Designing a minibinder against organic hydroperoxide resistance protein

Target, organic hydroperoxide resistance protein: MSIKSAVYTAHAHTTGGRTGTSKTDDGRLEVTLDTPKAMGGNDGPGTNPEQLFAAGYSACFLGALKAVARGEKVKIPDEATIDASVSFGENANEGAKGFNIAVELKVTLPGFDKAQAEDLVHKAHEVCPYSNATRGNVDVKLSVA

Starting minibinder: SNLSPEEIAEDYEHMRLQFKFLYQELLAAKADVEQNGKSKQSKKNLDKFQEGIDNFAKDADEMAEDNPEYGKKLQKRAEKMKKLLDEIRNL

Co-folded model of the target and the binder:
């Protein structure tokens, strides 16, 4: 079991796959999807699962950073940022099928020395739901700007 | 072209992966139409597939100028996708 019980459940309805639409039941998210030229797609203005993953993971990771910092009585500055990169390619895992992603999270923490920032980032990586979801299957590179 | 042989080989490999991905997506689109029939969404998706396949075909023609053997292989793949898309449109 990945969770003991659900606290919150988001619902999305998607049609057409990577060239369709995706929207949540509550209307908070509604996007058109297109496939980038780099993947052989139509290269339209719609988003893609890689961008959505990058946005979701970076937001979640910043939240995890703030939670870890709070437990250590350290404040994350309002200017802190996460720059996420999500790459798509052939799966390289042992026994591989299909495609996979790789992630880089570049963390900017103004006012922190590098050792402090790296310590917080490593601790955040242990508790972030996206980090738990990806561990052991997706390469996630963490760096401090 | 002013590309090195290594850059041409890298572009060829990239286009092979584009084909692998697109062809899997086309097969999935075919299965969806066979099971669920045509819809406004499936018709829009086929138009988007057409745009991607047309771009791939242009890139294959450009590759043929740099490396005729690579270009010929990619042009065959473009035709394979065009035929599959036509098949789906006629279901």
């Amino acid at each position: 079991m990945s969770i003991k019980s659900a606290v919150y459940t988001a619902h999305a309805h998607t049609t057409g796959g990577r060239t369709g639409t995706s929207k949540t039941d509550d209307g908070r998210l509604e996007v058109t999807l297109d496939t980038p030229k780099a993947m052989g797609g139509n290269d339209g203005p719609g988003t893609n699962p890689e961008q959505l993953f990058a946005a979701g993971y970076s937001a979640c990771f910043l939240g995890a950073l703030k939670a870890v910092a709070r437990g250590e009585k350290v404040k994350i500055p309002d200017e802190a940022t996460i720059d996420a990169s999500v790459s798509f390619g052939e799966n390289a895992n042992e026994g591989a099928k299909g495609f996979n992603i790789a992630v880089e999270l570049k963390v900017t923490l103004p006012g922190f020395d590098k050792a402090q920032a790296e310590d917080l980032v490593h601790k955040a990586h242990e508790v972030c739901p996206y980090s738990n979801a990806t561990r052991g299957n997706v390469d996630v590179k963490l760096s401090v700007a | 072209s002013n590309l090195s042989p290594e850059e041409i080989a890298e572009d060829y490999e990239h286009m092979r992966l584009q084909f692998k991905f697109l062809y899997q997506e086309l097969l999935a689109a075919k299965a969806d139409v066979e099971q669920n029939g045509k819809s406004k969404q499936s018709k829009k998706n086929l138009d988007k597939f057409q745009e991607g396949i047309d771009n791939f075909a242009k890139d294959a023609d450009e590759m043929a100028e740099d490396n005729p053997e690579y270009g010929k292989k990619l042009q065959k793949r473009a035709e394979k996708m065009k035929k599959l898309l036509d098949e789906i449109r006629n279901l």

Every structure and binding outcome here is a computer prediction, and none has been measured.

1. Q: Gln41, on the binder's second helix, rests against the target's Thr15. How would you rate Gln41 to Glu for predicted binding: helps, hurts, or neutral? A: Neutral. Glu41 keeps that contact and adds a hydrogen bond to Thr15, while binder Asn45 loses its bond to the backbone of target Gly16. The gain and loss may cancel. The starting sequence remains the working design.

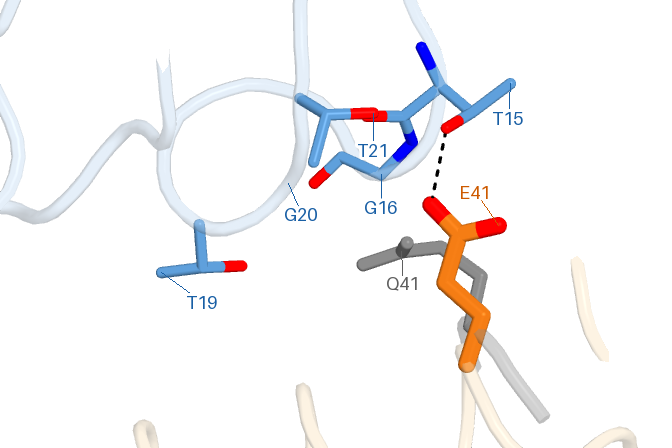
Binder Gln41 to Glu near target Thr15, Gly16 and Thr19, with the old side chain gray, the new one orange and target residues blue. Throughout, dashed lines are the polar contacts of just the one model drawn; some don't hold up in repeat predictions, and the text doesn't count them.

2. Q: Leu17, on the binder's first helix, lies against target Glu90. Would dropping Leu17 to Val from the panel mean missing a better binder? A: Yes, keep it; it is predicted to bind better, and it joins the working design. Val17 still meets Glu90, although binder His14 loses its hydrogen bond and packing with target Ala38. A more compact side chain may fit here more easily, but the contacts alone do not explain the gain.

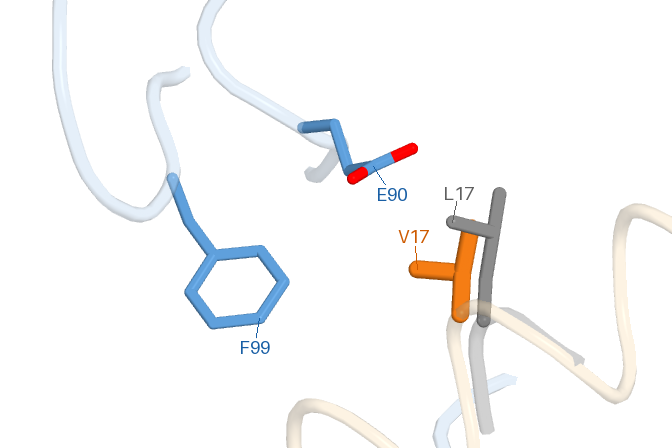
Binder Leu17 to Val, with target Glu90 and Phe99.

3. Q: Binder Asn45, on the second helix, sits against target Thr19 and hydrogen bonds to it and to the backbone of target Gly16. May I ask whether Asn45 to Thr is bad news for binding? A: No, the prediction is neither good nor bad. Thr45 keeps both interactions with Thr19 but gives up the bond to Gly16, which binder Gln41 now touches, perhaps in compensation. Asn45 stays.

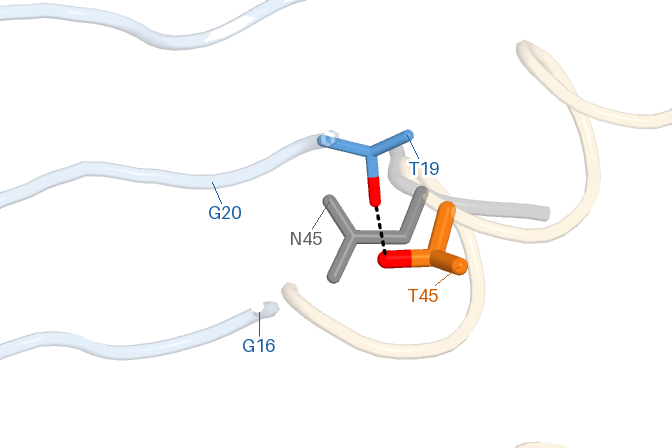
Binder Asn45 to Thr, with target Gly16, Thr19 and Gly20.

4. Q: Gln18, on the binder's first helix, lies along the target loop at Ala38, Met39 and Gly40 and hydrogen bonds to the Ala38 backbone. What does Gln18 to Trp do to affinity? A: It sharply reduces predicted affinity, so Gln18 stays. The mutant cannot be placed reliably on the target, leaving its contacts unknown. Plausibly, the bulky ring cannot fit where a slender amide reaches the loop's backbone.

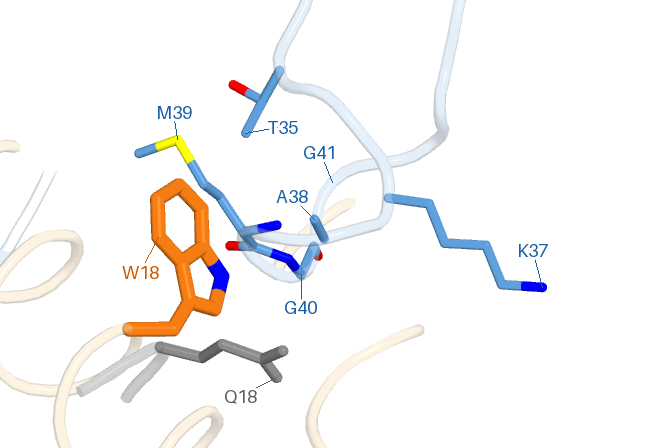
Binder Gln18 to Trp, with target Lys37, Ala38, Met39 and Gly40.

5. Q: Lys48, on the binder's second helix, forms a salt bridge with target Asp34, hydrogen bonds to the target backbone at Thr19 and Leu33, and touches target Thr19 and Asn42. Hypothetically, would Lys48 to Leu make binding worse or better? A: Worse, as modelled, and Lys48 stays. Leu48 retains only the Thr19 contact, and binder Val17 parts from target Glu90. The likely cause is that leucine offers neither a positive charge nor a side-chain hydrogen bond donor.

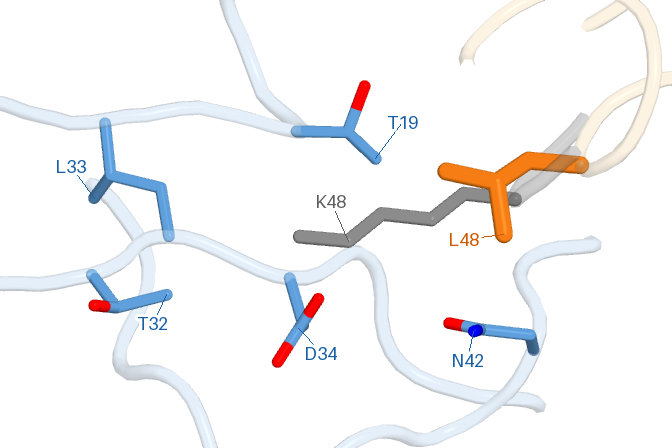
Binder Lys48 to Leu, with target Thr19, Leu33, Asp34 and Asn42.

6. Q: Leu22, on the binder's first helix, only grazes target Gly40. Does Leu22 to Val help, hurt, or make no difference? A: It helps predicted binding and enters the working design. Val22 settles more firmly against Gly40. Glycine leaves its backbone exposed, and a short, branched side chain may suit that close approach better than a longer one.

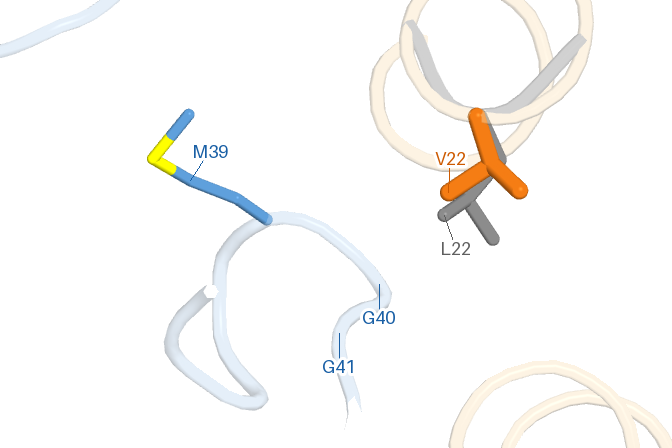
Binder Leu22 to Val, with target Met39, Gly40 and Gly41.

7. Q: Ala9, on the binder's first helix, has no lasting contact with the target. If we set aside Ala9 to Glu, do we miss a better binder? A: No, it is expected to bind about the same. Glu9 finds no partner either, probably because it lies too far from the target for its charge to matter. Ala9 stays.

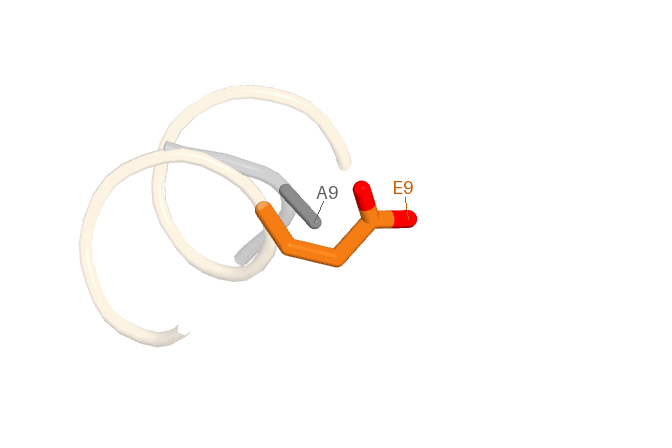
Binder Ala9 to Glu, with no target residue close enough to draw.

8. Q: Phe21, on the binder's first helix, nestles among target Arg18, Met39, Phe88 and Phe99. Is Phe21 to Val bad news for binding? A: Yes, it is predicted to be, so Phe21 stays. Val21 keeps the hydrophobic partners but no longer reaches Arg18. Binder Gln18 and Lys48 lose their hydrogen bonds to the target backbone, while binder Glu25, Asn45 and Glu51 gain interactions with target Arg18, Thr19 and Asn42, respectively. The aromatic ring probably fills this patch and keeps the surrounding bonds aligned.

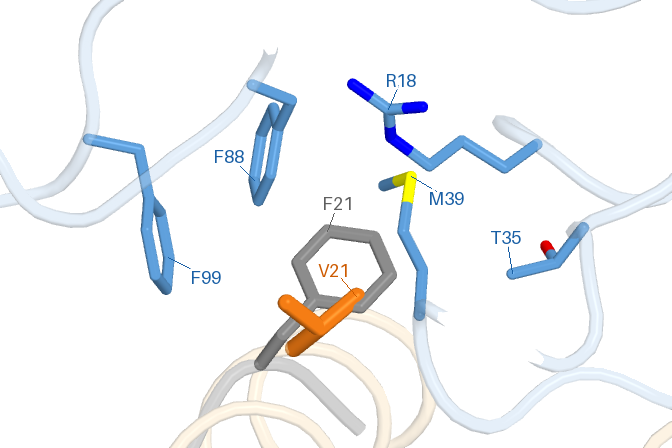
Binder Phe21 to Val, with target Arg18, Met39, Phe88 and Phe99.

9. Q: Asn55, on the binder's second helix, brushes target Lys37 and Gly41. Excuse the basic question, but what does Asn55 to Gly do to affinity? A: It leaves computed affinity about where it is. Gly55 retains a faint contact with Lys37. Binder Glu51 gains a hydrogen bond to target Asn42, perhaps offsetting the bonds that binder Lys48 loses to the target backbone. Asn55 stays.

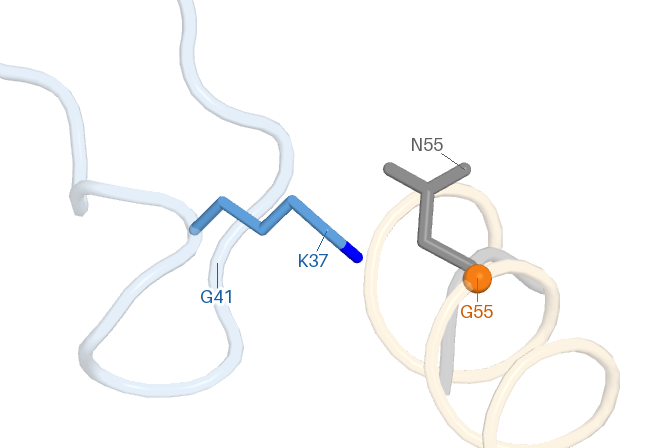
Binder Asn55 to Gly, with target Lys37 and Gly41.

10. Q: Arg16, on the binder's first helix, forms a salt bridge with target Glu90. Would Arg16 to Lys make binding worse or better? A: Neither, by prediction. Lys16 keeps the positive charge but makes no persistent target contact. This bridge seems dispensable, possibly because binder Lys20 can also pair with Glu90. The working design keeps Arg16.

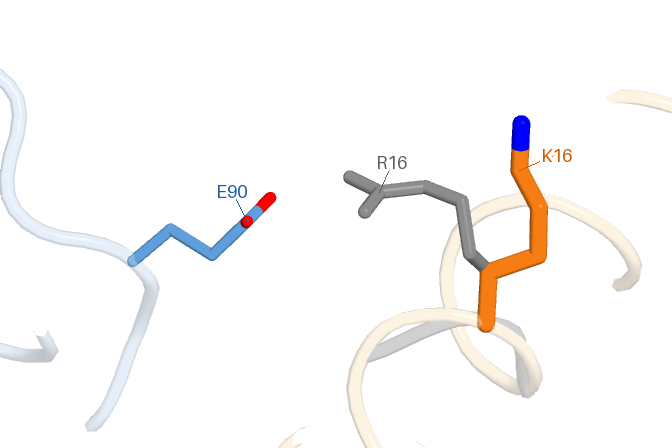
Binder Arg16 to Lys, with target Glu90.

11. Q: Glu51, on the binder's second helix, leans on target Asn42. How do you rate Glu51 to Ile: helpful, harmful, or neutral? A: Helpful for predicted binding, and it is carried forward. Ile51 leans on the same residue, so no new partner accounts for the gain. One possibility is that covering Asn42 with a nonpolar side chain avoids the cost of stripping water from a charged one.

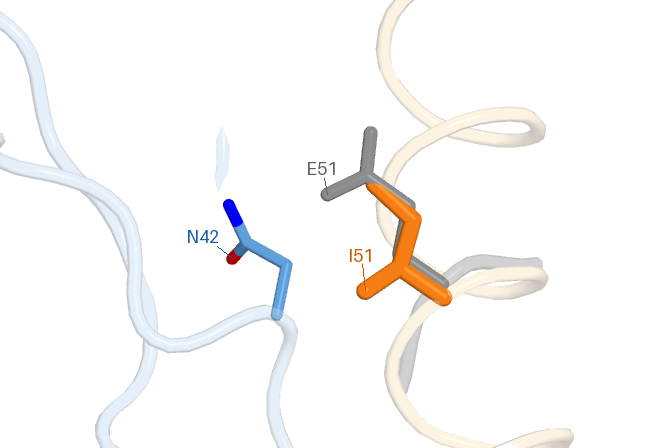
Binder Glu51 to Ile, with target Asn42.

12. Q: Phe49, on the binder's second helix, makes no consistent contact with the target. Would leaving out Phe49 to Ile cost us a better binder? A: No, modelled binding is about the same, and Phe49 stays. Ile49 also remains clear of the target. Binder Phe21 picks up a contact with target Thr35, and binder Gln41 with target Gly16, but these apparently add little.

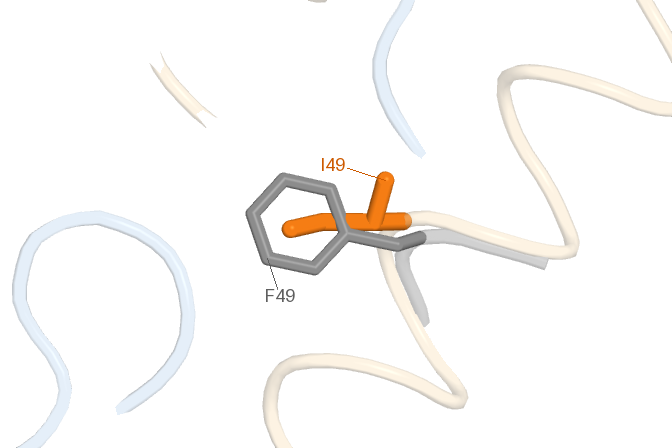
Binder Phe49 to Ile, with no target residue near enough to show.

13. Q: Gly52, on the binder's second helix, lightly meets target Gly40, Gly41 and Asn42. If you don't mind my asking, is Gly52 to Thr bad news? A: Yes, very bad news for predicted binding, and Gly52 stays. Thr52 presses on Gly41 and hydrogen bonds to the Asn42 backbone. Binder Phe21 gains contact with target Thr35, while binder Gln18 loses its packing against target Ala38. The added side chain probably crowds a spot where helix and loop need to lie close, which a new hydrogen bond cannot repay.

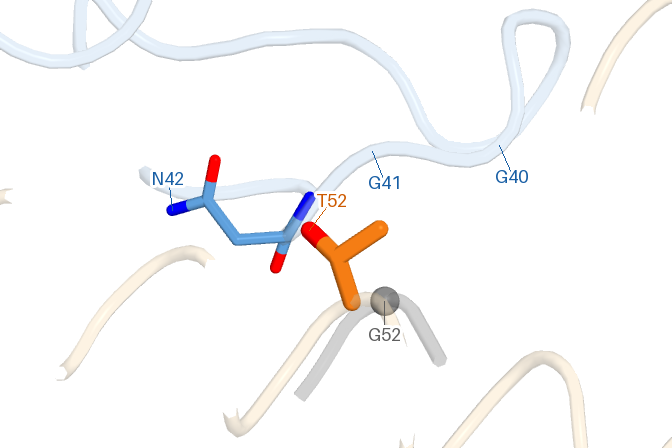
Binder Gly52 to Thr, with target Gly40, Gly41 and Asn42.

14. Q: In the current working design, binder Asn45 touches target Gly16 and Thr19 and hydrogen bonds to the latter. What does Asn45 to Thr do to affinity in this setting? A: It again leaves predicted affinity about the same and is not adopted. Thr45 holds on to Thr19, and binder Gln41 takes over the Gly16 contact. A hydroxyl seems able to stand in for the amide.

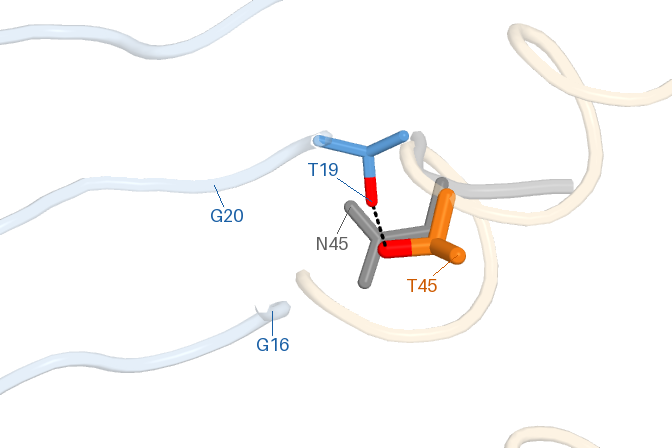
Binder Asn45 to Thr, beside target Gly16, Thr19 and Gly20.

15. Q: Binder Phe49 still has no regular partner on the target. Hypothetically, would Phe49 to Tyr weaken or strengthen binding? A: Neither, as computed, so Phe49 remains. Tyr49 just skims target Thr19, and binder Gln41 gains contact with target Gly16. The position appears too peripheral for an added hydroxyl to matter.

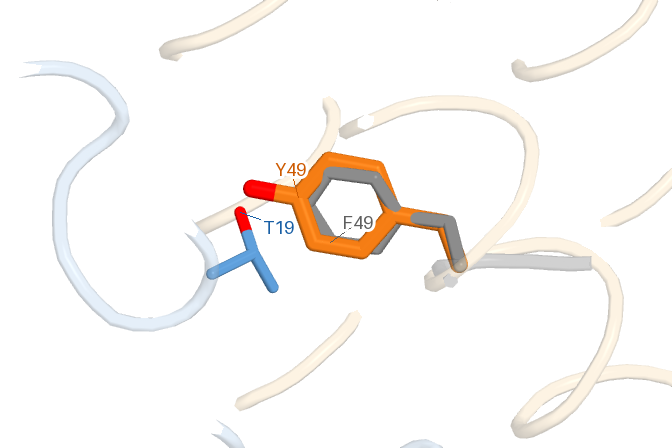
Binder Phe49 to Tyr, with target Thr19.

16. Q: Glu13, on the binder's first helix, sits near target Glu90, which is also negatively charged. Rate Glu13 to Asp: helps, hurts, or neutral? A: Neutral in the prediction, and Glu13 stays. The shorter Asp13 is no longer close to Glu90 and finds no other partner. Any repulsion is probably weak to begin with, perhaps screened by water.

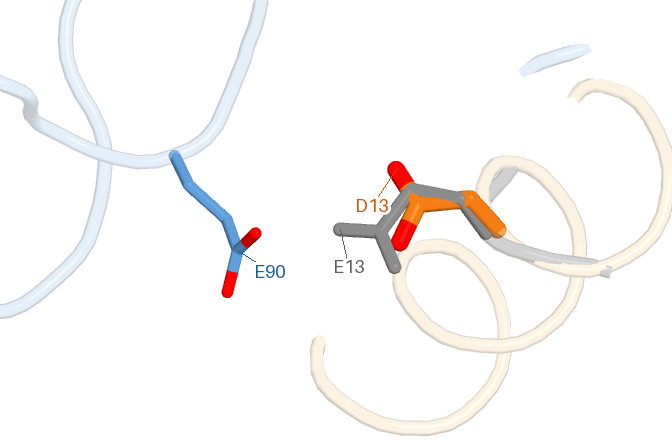
Binder Glu13 to Asp, with target Glu90.

17. Q: Binder Val17 rests on target Glu90. Would dropping Val17 to Arg mean missing a better binder? A: No, drop it; predicted binding declines. Despite its opposite charge, Arg17 hardly reaches Glu90. Binder Glu13 and Arg16 disengage from Glu90, and binder Lys20 from target Phe99. Binder Gln18, Gln24 and Gln41 gain interactions with target Lys37, Phe99 and Gly16, respectively, without rescuing it. A long, positive side chain may unsettle its positive neighbours, Arg16 and Lys20.

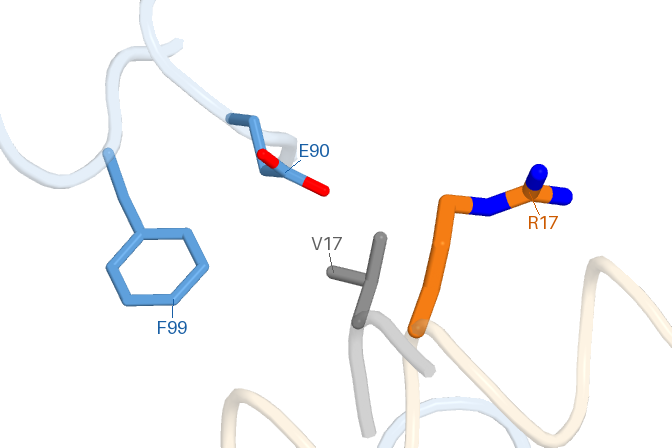
Binder Val17 to Arg, with target Glu90 and Phe99.

18. Q: With binder Val17 still against target Glu90, is Val17 to Trp bad news for binding? A: Yes, modelled binding weakens, and Val17 stays. Trp17 contacts target Met39, Phe88 and Glu90 and hydrogen bonds to Glu90, while binder His14 and Gln18 gain bonds to the target backbone. However, binder Arg16 loses its salt bridge, and Gln18 its packing on target Ala38. The contacts do not clearly explain the decline, though bulk here may disturb how the helix sits.

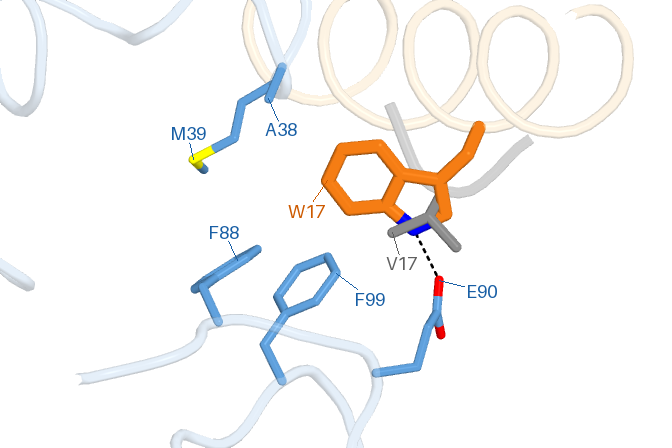
Binder Val17 to Trp, with target Ala38, Met39, Phe88, Glu90 and Phe99.

19. Q: Binder Asn45 lies against target Gly16 and Thr19, hydrogen bonding to Thr19. What does Asn45 to Ser do to affinity? A: It raises predicted affinity and joins the working design. Ser45 gives up the packing but keeps the hydrogen bond, and binder Gln41 now touches Gly16 and bonds to the Thr19 backbone. Since threonine also offers a hydroxyl yet is neutral, serine's smaller size may be what lets Gln41 reach that backbone.

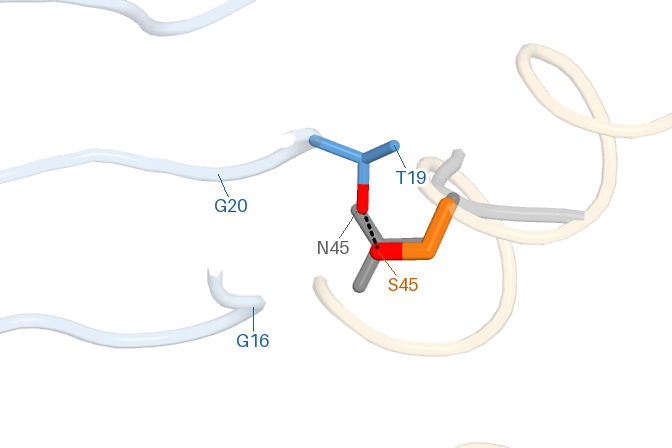
Binder Asn45 to Ser, with target Gly16, Thr19 and Gly20.

The best design overall combines Leu17 to Val, Leu22 to Val, Asn45 to Ser and Glu51 to Ile, and it is predicted to bind far better than the starting design.

Final sequence: SNLSPEEIAEDYEHMRVQFKFVYQELLAAKADVEQNGKSKQSKKSLDKFQIGIDNFAKDADEMAEDNPEYGKKLQKRAEKMKKLLDEIRNL

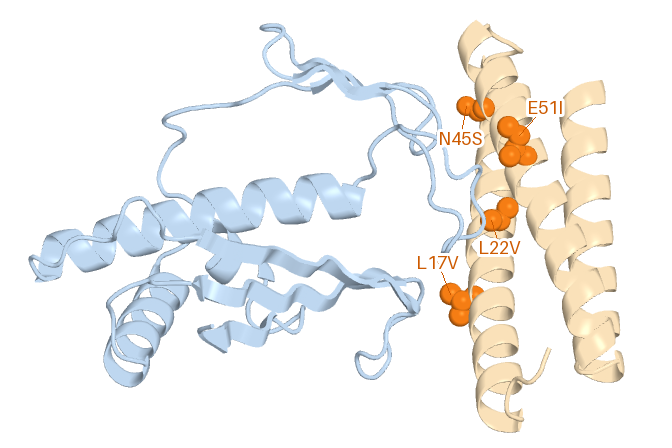
The whole final complex, with the target pale blue, the binder pale orange and the side chains that differ from the start as orange spheres.

For this target, the predictions favor two helices lying close against the target loop from Lys37 to Asn42. On the binder's first helix, they favor aromatic Phe21 for the patch formed by target Arg18, Met39, Phe88 and Phe99, and slender, polar Gln18 for the backbone of target Ala38. On the second, they favor positive Lys48, which pairs with target Asp34 and donates hydrogen bonds to the nearby backbone, and Gly52, which leaves room for the loop. Binder Lys20 and Asp59 form salt bridges with target Glu90 and Lys37, respectively, though no mutant tests their worth.

Around these anchors, the predictions favor compact valines at binder positions 17 and 22, a small hydrogen-bonding serine at 45, and nonpolar isoleucine at 51. They are largely indifferent to the mutations tried at binder positions 9, 13, 16, 41, 49 and 55. They argue against long or bulky side chains at 17, a large ring at 18, shrinking Phe21, making position 48 nonpolar, and adding bulk at 52, even where such a mutation brings new contacts.